# Fitting an antibody to the helical face of an Hpt domain

A histidine looks out from one helix of this target, near a row of glutamates on another. The target is an Hpt domain-containing protein from Alphaproteobacteria, and the binder is an antibody Fv. All structures and binding effects described here are predicted by computer; none is measured.

Target sequence: MNSIRDTFFEECEELLESLVEGLSAMETNAEDMDVVNAVFRAVHSIKGGAGAFGLDRLVNFAHTFETVMDKVRSHELAVDEKLMKLFHRSGDQLSDLVEAERDGRDVNDEVALML

Starting design: VH: DVQLQESGPSLVKPSQTLSLTCSVTGDSIALGSWSWIRKFPGNRLEYMGYVGFDGYAYYNPSLKSRISITRDTSKNQYYLDLNSVTTEDTATYYCANLLAYYWGQGTLVTVSA VL: DIVLTQSPATLSVTPGNSVSLSCRASQSISNKLHWYQQKSHESPRLLIKAASTLQSGIPSRFSGSGSGTDFTLSINSVETEDFGMYFCQQSRSQPRTFGGGTKLEIK

Predicted complex (target, then binder):
């Protein structure tokens, strides 16, 4: 039987996959607001769930990412190659934070223990 | 210990709105995403949509203009509204969490004049 | 929409024999394929998640395999409680879709 907490992290994996797909689509379709909205909704959903579980690191990072996405969505920020690289790195960081919160550890702690 | 129970009418007339409630016990619906799935006569299943952690809903495009899935976290319930029904909407309706670990018992809704 | 084709539509088997149920996707869905059992007058029950992960409380005679487009649910030594409908379902792309089902019945 899976706990509701385990269920949240499993849902996050699906949202992160949607985020990766959406970011890839943005590289060639940044003017398509359906694509931009899909990316925004994935980040927004992770933030919402993280808030419900009190995962402050995840909430804070997701909020920052969401804020930048909202500026793209509202046409306050143009999408260029530098922004897309930032978004991909941010997606990777979000994925790492989700895993860290699931495991109850910092990513650095795990690496240090392995070495 | 998470349990889901569908409730609502068993008979709806064509052109009306089908409205169902899923009551959830054993945990807060704010901590998950919650789906509606239906099974037609002839054993065909259709994923209708879900409502997520922040109240965001996803709808199957085949139903998009007719469907609404909402929730009330204070009642620990979520809802299906399906507008403008026809006899083709006759089915057993299930509530389930998004990942399908928990299911309600299902409720048969017949659309008939 | 991703179409899932299950075959055969009906499978008649004598208890004690082993069977395999097929699910084929119209495009690659990686391992995002899940198997459900539904007996008469019951709700669906999740058996296998992510192609091969057996769920808690499901007998070990059930197993799943495959990735990409071709997936198999295997039941080793079918028991009388195993008769009913079996559905595959994908979660790789929206909308989530189900296969048409395989009815497992006593021969």
């Amino acid at each position: 039987m899976n706990s509701i907490r385990d269920t949240f992290f499993e849902e996050c994996e699906e949202l992160l996959e949607s985020l990766v797909e959406g970011l890839s689509a943005m590289e060639t379709n940044a003017e398509d607001m359906d694509v931009v909205n899909a990316v925004f909704r994935a980040v927004h959903s992770i933030k919402g769930g993280a808030g419900a579980f009190g995962l402050d690191r995840l909430v804070n990072f997701a909020h920052t990412f969401e804020t930048v996405m909202d500026k793209v969505r509202s046409h306050e920020l143009a999408v260029d190659e530098k922004l897309m690289k930032l978004f991909h790195r941010s997606g990777d960081q979000l994925s790492d934070l989700v895993e860290a919160e699931r495991d109850g550890r910092d990513v650095n702690d795990e690496v240090a223990l392995m070495l | 210990d998470v349990q889901l129970q569908e409730s609502g009418p068993s008979l709806v007339k064509p052109s009306q709105t089908l409205s169902l409630t899923c009551s959830v016990t054993g945990d807060s619906i704010a901590l998950g995403s919650w789906s509606w799935i239906r099974k037609f006569p002839g054993n065909r299943l259709e994923y209708m949509g879900y409502v997520g952690f922040d109240g965001y809903a996803y709808y199957n495009p085949s139903l998009k203009s007719r469907i609404s899935i909402t929730r009330d976290t204070s009642k620990n319930q979520y809802y299906l509204d399906l507008n403008s029904v026809t006899t083709e909407d006759t089915a057993t309706y299930y509530c389930a969490n998004l990942l399908a670990y928990y299911w309600g018992q299902g409720t048969l809704v017949t659309v008939s004049a | 929409d991703i179409v899932l084709t299950q075959s055969p539509a009906t499978l008649s088997v004598t208890p004690g024999n082993s069977v395999s149920l097929s699910c084929r996707a119209s495009q690659s869905i990686s391992n995002k394929l899940h198997w459900y059992q539904q007996k008469s007058h019951e709700s669906p029950r999740l058996l296998i998640k992510a192609a091969s992960t057996l769920q808690s409380g499901i007998p070990s005679r059930f197993s799943g395999s495959g990735s990409g487009t071709d997936f198999t649910l295997s039941i080793n030594s079918v028991e009388t409680e195993d008769f009913g409908m079996y559905f595959c379902q994908q979660s790789r792309s929206q909308p989530r879709t189900f296969g048409g089902g395989t009815k497992l019945e006593i021969k």

Binder residues are marked heavy or light and numbered sequentially along each chain, not by an antibody scheme. Unmarked residues belong to the target. Each variant is built from the incumbent, the best design so far, and compared with it.

## 1. Heavy 31, heavy 101 and light 92

Problem: Heavy Leu31 rests against Ile4, Ala52 and Phe53, heavy Tyr101 hydrogen-bonds to Asn2 and Glu10, and light Arg92 forms a salt bridge with Glu21. What happens with heavy Leu31 to Ile, heavy Tyr101 to Ser and light Arg92 to Ala together?

Solution: Computed binding goes down sharply, and the starting design stays. The variant has no reliable placement on the target. Losing an aromatic ring and a charge pair could be costly, but no single edit can be blamed.

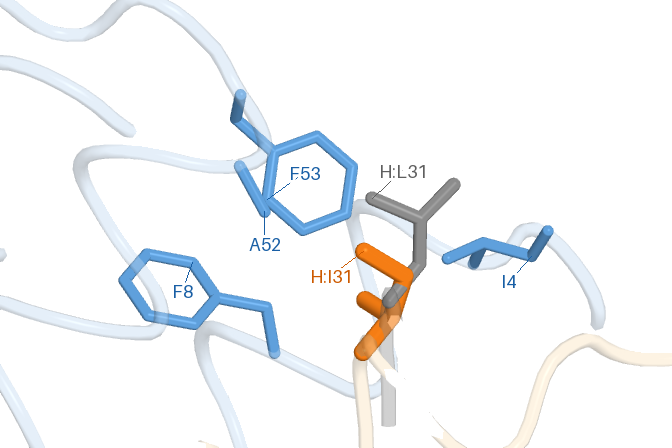
Heavy Leu31 to Ile near Ile4, Phe8, Ala52 and Phe53, with the old side chain gray, the new one orange and target residues blue. Dashes in these pictures mark polar contacts in a single prediction; the text counts only contacts that most of the models share.

## 2. Heavy 33

Problem: Heavy Ser33, in CDR-H1, hydrogen-bonds to Glu11 through both backbone and side chain. How does heavy Ser33 to Tyr fare?

Solution: It scores far below the incumbent and is dropped. No trustworthy complex emerges. Tyrosine keeps a hydroxyl but holds it much farther out, on a ring that probably does not fit here.

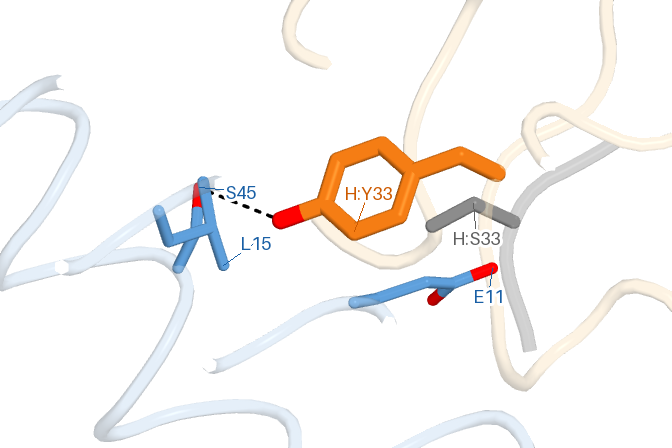
Heavy Ser33 to Tyr beside Glu11, Leu15 and Ser45.

## 3. Heavy 31

Problem: Heavy Leu31 meets a nonpolar patch formed by the target's Ile4, Ala52 and Phe53. What does heavy Leu31 to Phe do?

Solution: It is predicted to weaken binding greatly, so leucine stays. The docking becomes uncertain, which hints that the patch needs a particular shape as well as a hydrophobic partner.

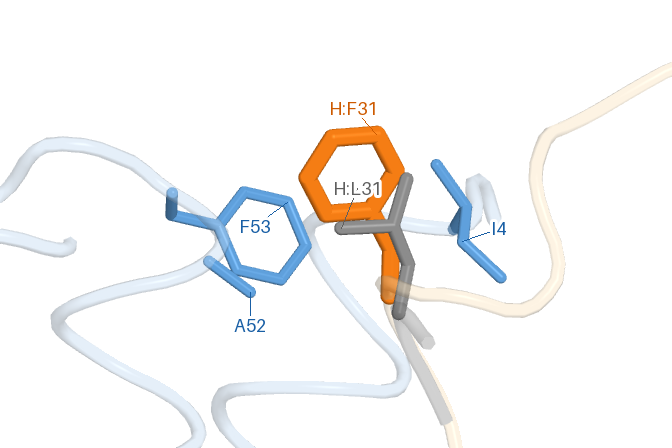
Heavy Leu31 to Phe with the target's Ile4, Ala52 and Phe53.

## 4. Heavy 27

Problem: Heavy Asp27, also in CDR-H1, lies against Ile4. What follows from heavy Asp27 to Ser?

Solution: Computed binding goes up, and this variant becomes the incumbent. Serine touches the same Ile4, so the contacts do not explain the gain. Plausibly a neutral group is easier than a carboxylate to hold beside a nonpolar residue on an acidic target.

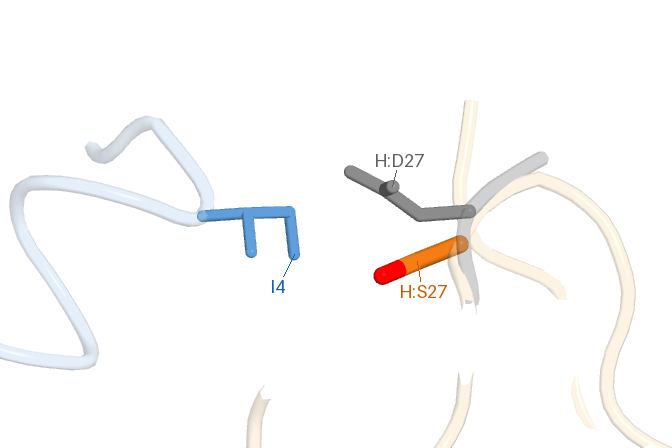
Heavy Asp27 to Ser next to Ile4.

## 5. Heavy 27, 53 and 54

Problem: Heavy Ser27 touches Ile4, heavy Phe53 contacts Phe8, Glu11 and Gly49, and heavy Asp54 hydrogen-bonds to His44. What about heavy Ser27 to Thr, heavy Phe53 to Ile and heavy Asp54 to Leu?

Solution: The trio underperforms badly in silico and is discarded. Its position on the target is unresolved. Leucine cannot supply the side-chain hydrogen bond to His44, but either of the other edits might also be responsible.

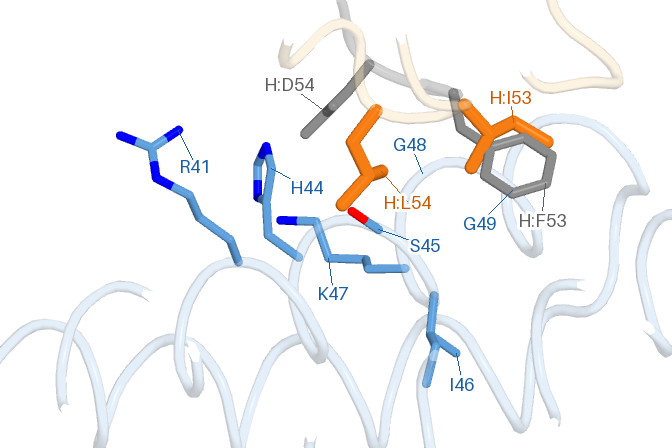
Heavy Phe53 to Ile and heavy Asp54 to Leu, overlaid on the earlier design's pose near Arg41, His44, Ser45 and Gly49.

## 6. Heavy 53

Problem: Heavy Phe53, in CDR-H2, sits between target helices at Phe8, Glu11 and Gly49. How does heavy Phe53 to Leu compare?

Solution: This variant scores above the incumbent and replaces it. Leucine keeps those partners and adds Ser45, which heavy Asp54 now reaches too, while heavy Leu98 leaves Glu11. The smaller side chain may let the loop settle closer to the helix.

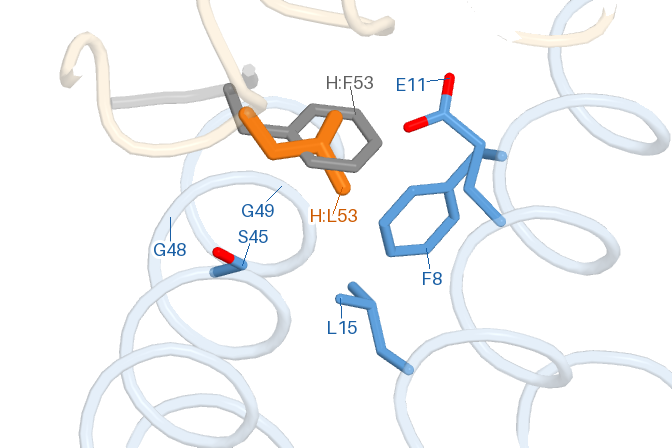
Heavy Phe53 to Leu among Phe8, Glu11, Ser45 and Gly49.

## 7. Heavy 99, heavy 102 and light 56

Problem: In CDR-H3, heavy Leu99 covers Thr7, Glu10 and Glu11, and heavy Tyr102 grazes Ser3 and Ile4. Light Ser56 has no lasting target contact. What comes of heavy Leu99 to Phe, heavy Tyr102 to Trp and light Ser56 to Glu?

Solution: The set is predicted to strengthen binding, and all three edits carry forward. Heavy Phe99 extends to Glu14, heavy Trp102 lies along Asn2, Ser3 and Ile4, and light Glu56 meets Met1. Heavy Leu98 regains Glu11, though heavy Ser33 loses its backbone hydrogen bond. Broader coverage probably helps, but this variant cannot divide the credit.

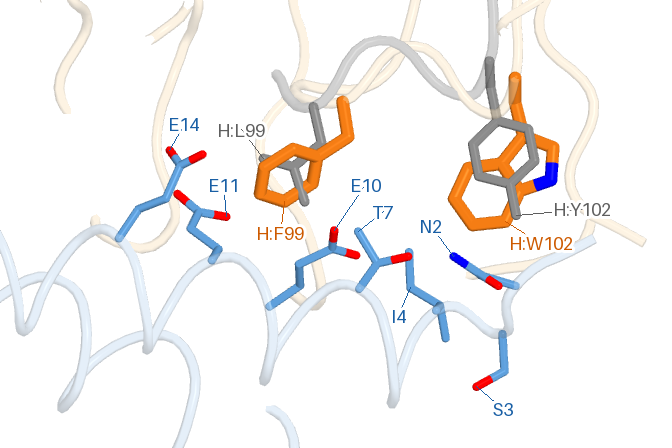
Heavy Leu99 to Phe and heavy Tyr102 to Trp along Asn2, Ser3, Ile4, Thr7, Glu10, Glu11 and Glu14.

## 8. Heavy 98

Problem: Heavy Leu98 leans on Glu11, with Glu14 nearby. What is the effect of heavy Leu98 to Lys?

Solution: Computed binding goes down, and leucine is kept. Lysine forms salt bridges with both glutamates, while heavy Trp102 gains Thr7 and heavy Leu53 loses Ser45. Stripping water from a charge may cost more here than the pairing repays.

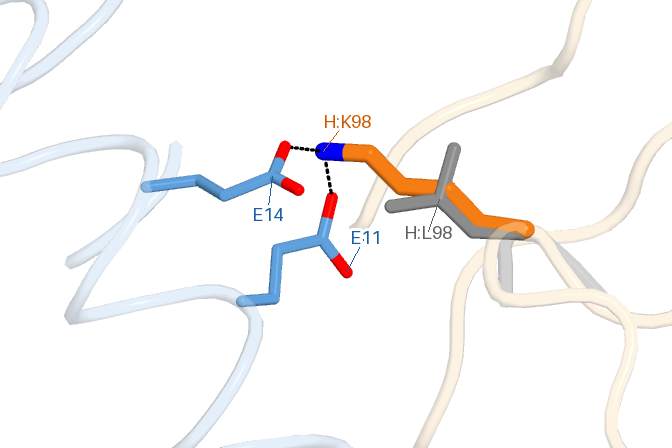
Heavy Leu98 to Lys facing Glu11 and Glu14.

## 9. Light 55

Problem: Light Gln55, in CDR-L2, only brushes Asn2. Does light Gln55 to Trp change anything?

Solution: The variant scores about level with the incumbent, which stands. Tryptophan makes firmer contact with Asn2, but this polar, probably mobile end of the target seems to offer little extra reward.

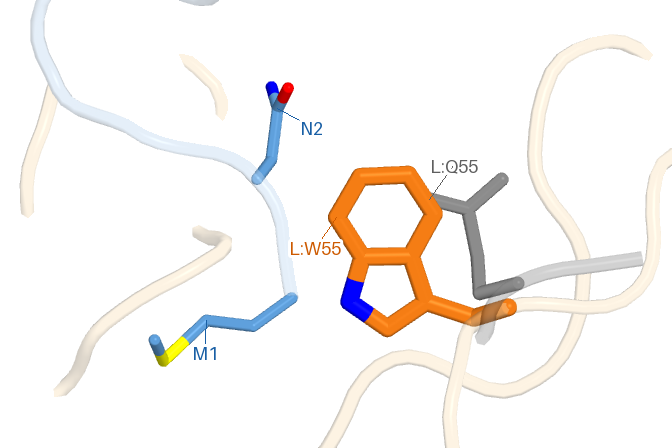
Light Gln55 to Trp by Met1 and Asn2.

## 10. Heavy 53, 99 and 102

Problem: Heavy Leu53 contacts Phe8, Glu11, Ser45 and Gly49, heavy Phe99 spans Thr7 to Glu14, and heavy Trp102 covers Asn2 to Ile4. What if they revert, with heavy Leu53 to Phe, heavy Phe99 to Leu and heavy Trp102 to Tyr?

Solution: The variant scores far below the incumbent and is set aside. Heavy Phe53 trades Ser45 for Gly48, heavy Leu99 misses Glu14, and heavy Tyr102 makes only a hydrogen bond to the Asn2 backbone. At Ile4, heavy Val2 gains contact and heavy Trp34 loses it. Thinner packing is a likely cause, although the edits are not separated.

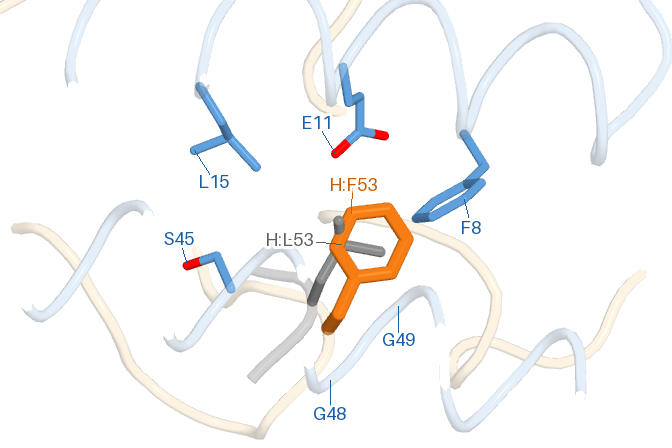
Heavy Leu53 to Phe amid Phe8, Glu11, Ser45, Gly48 and Gly49.

## 11. Light 49, 91 and 92

Problem: Light Lys49, a framework residue, forms a salt bridge with Glu10, light Ser91 skims Glu14, and light Arg92 pairs with Glu21. How do light Lys49 to Leu, light Ser91 to Gln and light Arg92 to Asn perform?

Solution: They underperform in silico and are not adopted. Both salt bridges vanish, light Gln91 still only skims Glu14, and light Glu56 loses Met1. Removing positive charge opposite the glutamates is the likeliest explanation, with each edit's share unknown.

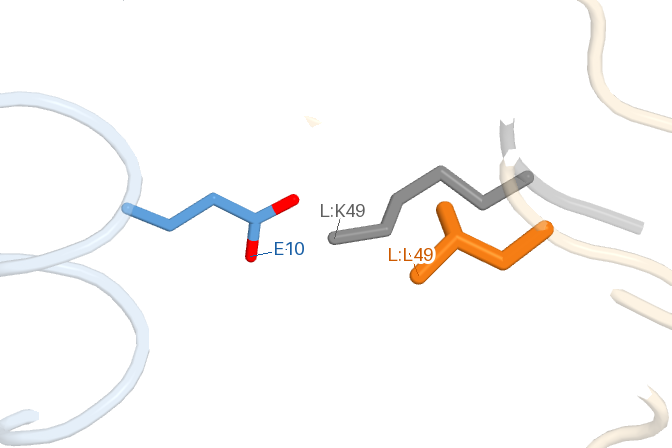
Light Lys49 to Leu opposite Glu10.

## 12. Heavy 98

Problem: Heavy Leu98 has Glu11 as its target partner. What does heavy Leu98 to Phe bring?

Solution: Computed binding holds roughly steady, so the incumbent remains. The ring touches Glu11 and Glu14, and heavy Tyr58 picks up Arg41. The position appears to tolerate either nonpolar side chain without rewarding the added bulk.

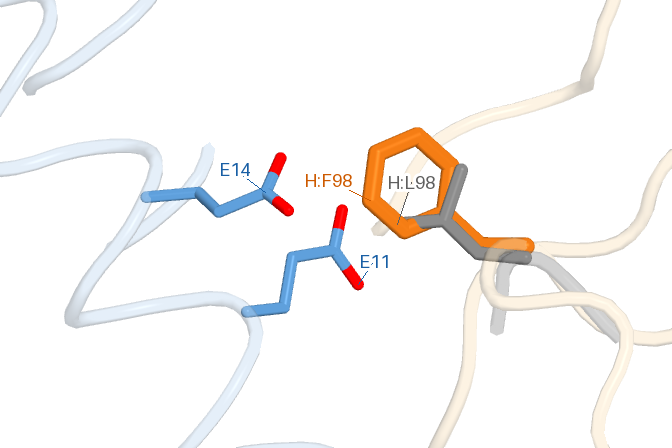
Heavy Leu98 to Phe near Glu11 and Glu14.

## 13. Light 56

Problem: Light Glu56 lies against Met1. Does light Glu56 to Asp matter?

Solution: Predicted binding is essentially unchanged, and glutamate stays. Aspartate swaps the packing for a hydrogen bond to the Met1 backbone, apparently an even trade at the edge of the site.

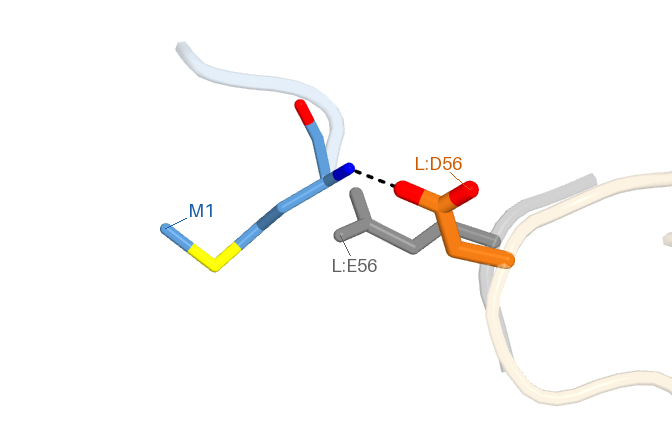
Light Glu56 to Asp beside Met1.

## 14. Heavy 101

Problem: Heavy Tyr101 rests against Asn2 and Glu10 and hydrogen-bonds to the latter. How does heavy Tyr101 to Lys do?

Solution: The edit is predicted to weaken binding and is left behind. Lysine forms a salt bridge with Glu10 but gives up the packing against both residues. The ring's surface seems worth more than a charge pair, perhaps because light Lys49 already serves Glu10.

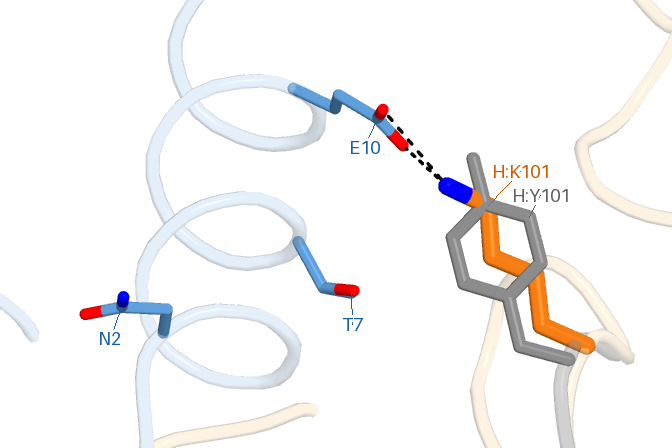
Heavy Tyr101 to Lys with Asn2, Thr7 and Glu10.

## 15. Heavy 31

Problem: Heavy Leu31 still occupies the target patch of Ile4, Ala52 and Phe53. What results from heavy Leu31 to Trp?

Solution: This variant scores below the incumbent, so leucine remains. Tryptophan keeps those contacts and adds a hydrogen bond to the Ala52 backbone, so the contacts alone do not account for the loss. Like phenylalanine, it may be an awkward shape here.

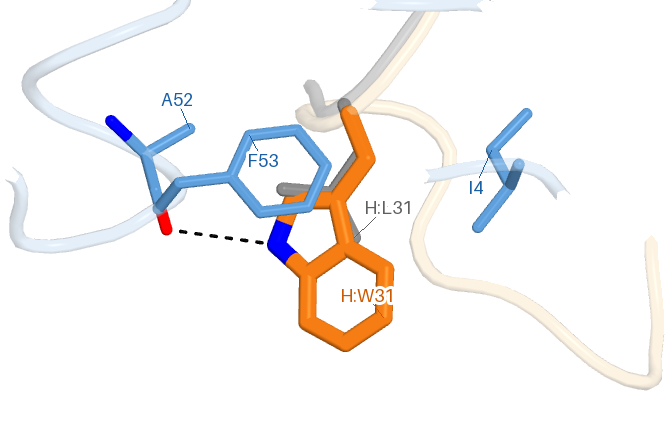
Heavy Leu31 to Trp against the target's Ile4, Ala52 and Phe53.

## 16. Heavy 31

Problem: At the same patch, what does heavy Leu31 to Ile do by itself?

Solution: Computed binding goes down, and the incumbent is unchanged. Isoleucine touches the same target residues, while heavy Leu53 loses Gly49 and heavy Trp102 gains Thr7. Since the two side chains are isomers, the cause is probably shape: branching nearer the backbone may shift the loop.

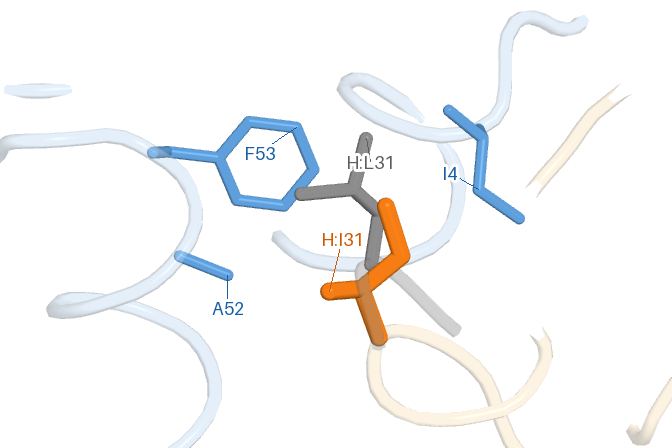
Heavy Leu31 to Ile at the target's Ile4, Ala52 and Phe53.

## 17. Heavy 53

Problem: Heavy Leu53 nestles among Phe8, Ser45, Gly49 and the acidic Glu11. What happens with heavy Leu53 to Arg?

Solution: It underperforms by a wide margin in silico and is rejected. Arginine forms a salt bridge with Glu11, hydrogen-bonds to Thr7 and keeps Phe8 and Gly49. However, it loses Ser45, and light Glu56 leaves Met1. A long, charged side chain probably suits this groove poorly, even with a partner at hand.

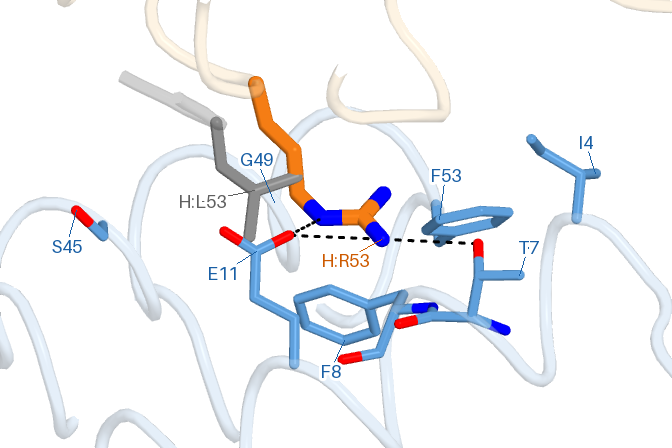
Heavy Leu53 to Arg among Thr7, Phe8, Glu11, Ser45 and Gly49.

## 18. Heavy 99

Problem: Heavy Phe99 lies across Thr7, Glu10, Glu11 and Glu14. What is the effect of heavy Phe99 to Leu alone?

Solution: Computed binding goes down steeply, and phenylalanine stays. The model no longer places the antibody with confidence. Earlier designs docked with leucine here, so the dependence on the ring seems tied to the edits around it.

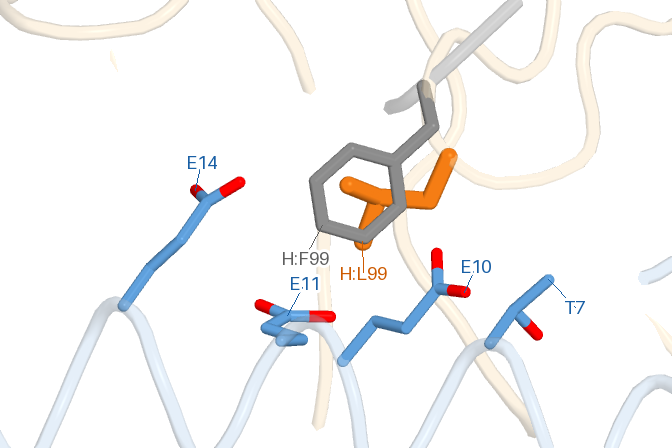
Heavy Phe99 to Leu over Thr7, Glu10, Glu11 and Glu14.

## What this target wants from a binder

The best design overall is variant 7, which scores far above the start and has a confidently predicted interface. It carries heavy Asp27 to Ser, heavy Phe53 to Leu, heavy Leu99 to Phe, heavy Tyr102 to Trp and light Ser56 to Glu.

Final design: VH: DVQLQESGPSLVKPSQTLSLTCSVTGSSIALGSWSWIRKFPGNRLEYMGYVGLDGYAYYNPSLKSRISITRDTSKNQYYLDLNSVTTEDTATYYCANLFAYWWGQGTLVTVSA VL: DIVLTQSPATLSVTPGNSVSLSCRASQSISNKLHWYQQKSHESPRLLIKAASTLQEGIPSRFSGSGSGTDFTLSINSVETEDFGMYFCQQSRSQPRTFGGGTKLEIK

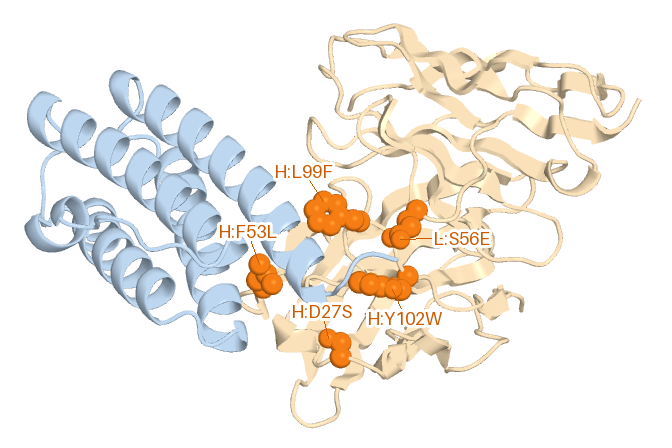
The whole final complex, with the target pale blue, the binder pale orange and side chains that differ from the start as orange spheres.

The predictions favor a closely fitted, largely nonpolar heavy-chain core. That means leucine at heavy 31 for the patch around Ala52, leucine at heavy 53 for the groove by Phe8 and Ser45, and aromatic rings at heavy 99 and 101 along the acidic helix. Serine is preferred to aspartate at heavy 27, and to tyrosine at heavy 33. Heavy Trp102 covers the target's N-terminal stretch and heavy Asp54 meets His44, though neither is tested alone.

Positive charge appears to belong on the light chain, where light Lys32, Lys49, Arg92 and Arg96 pair with Glu17, Glu10, Glu21 and Glu14 respectively. The evidence for keeping it comes only from combined edits. Light 55 and 56 allow some latitude, as does heavy 98 between leucine and phenylalanine.

The predictions argue against reshaping heavy 31, crowding heavy 33 or shrinking heavy 99. They also disfavor answering every glutamate with a positive charge: at heavy 53, 98 and 101, new salt bridges form and computed binding still goes down.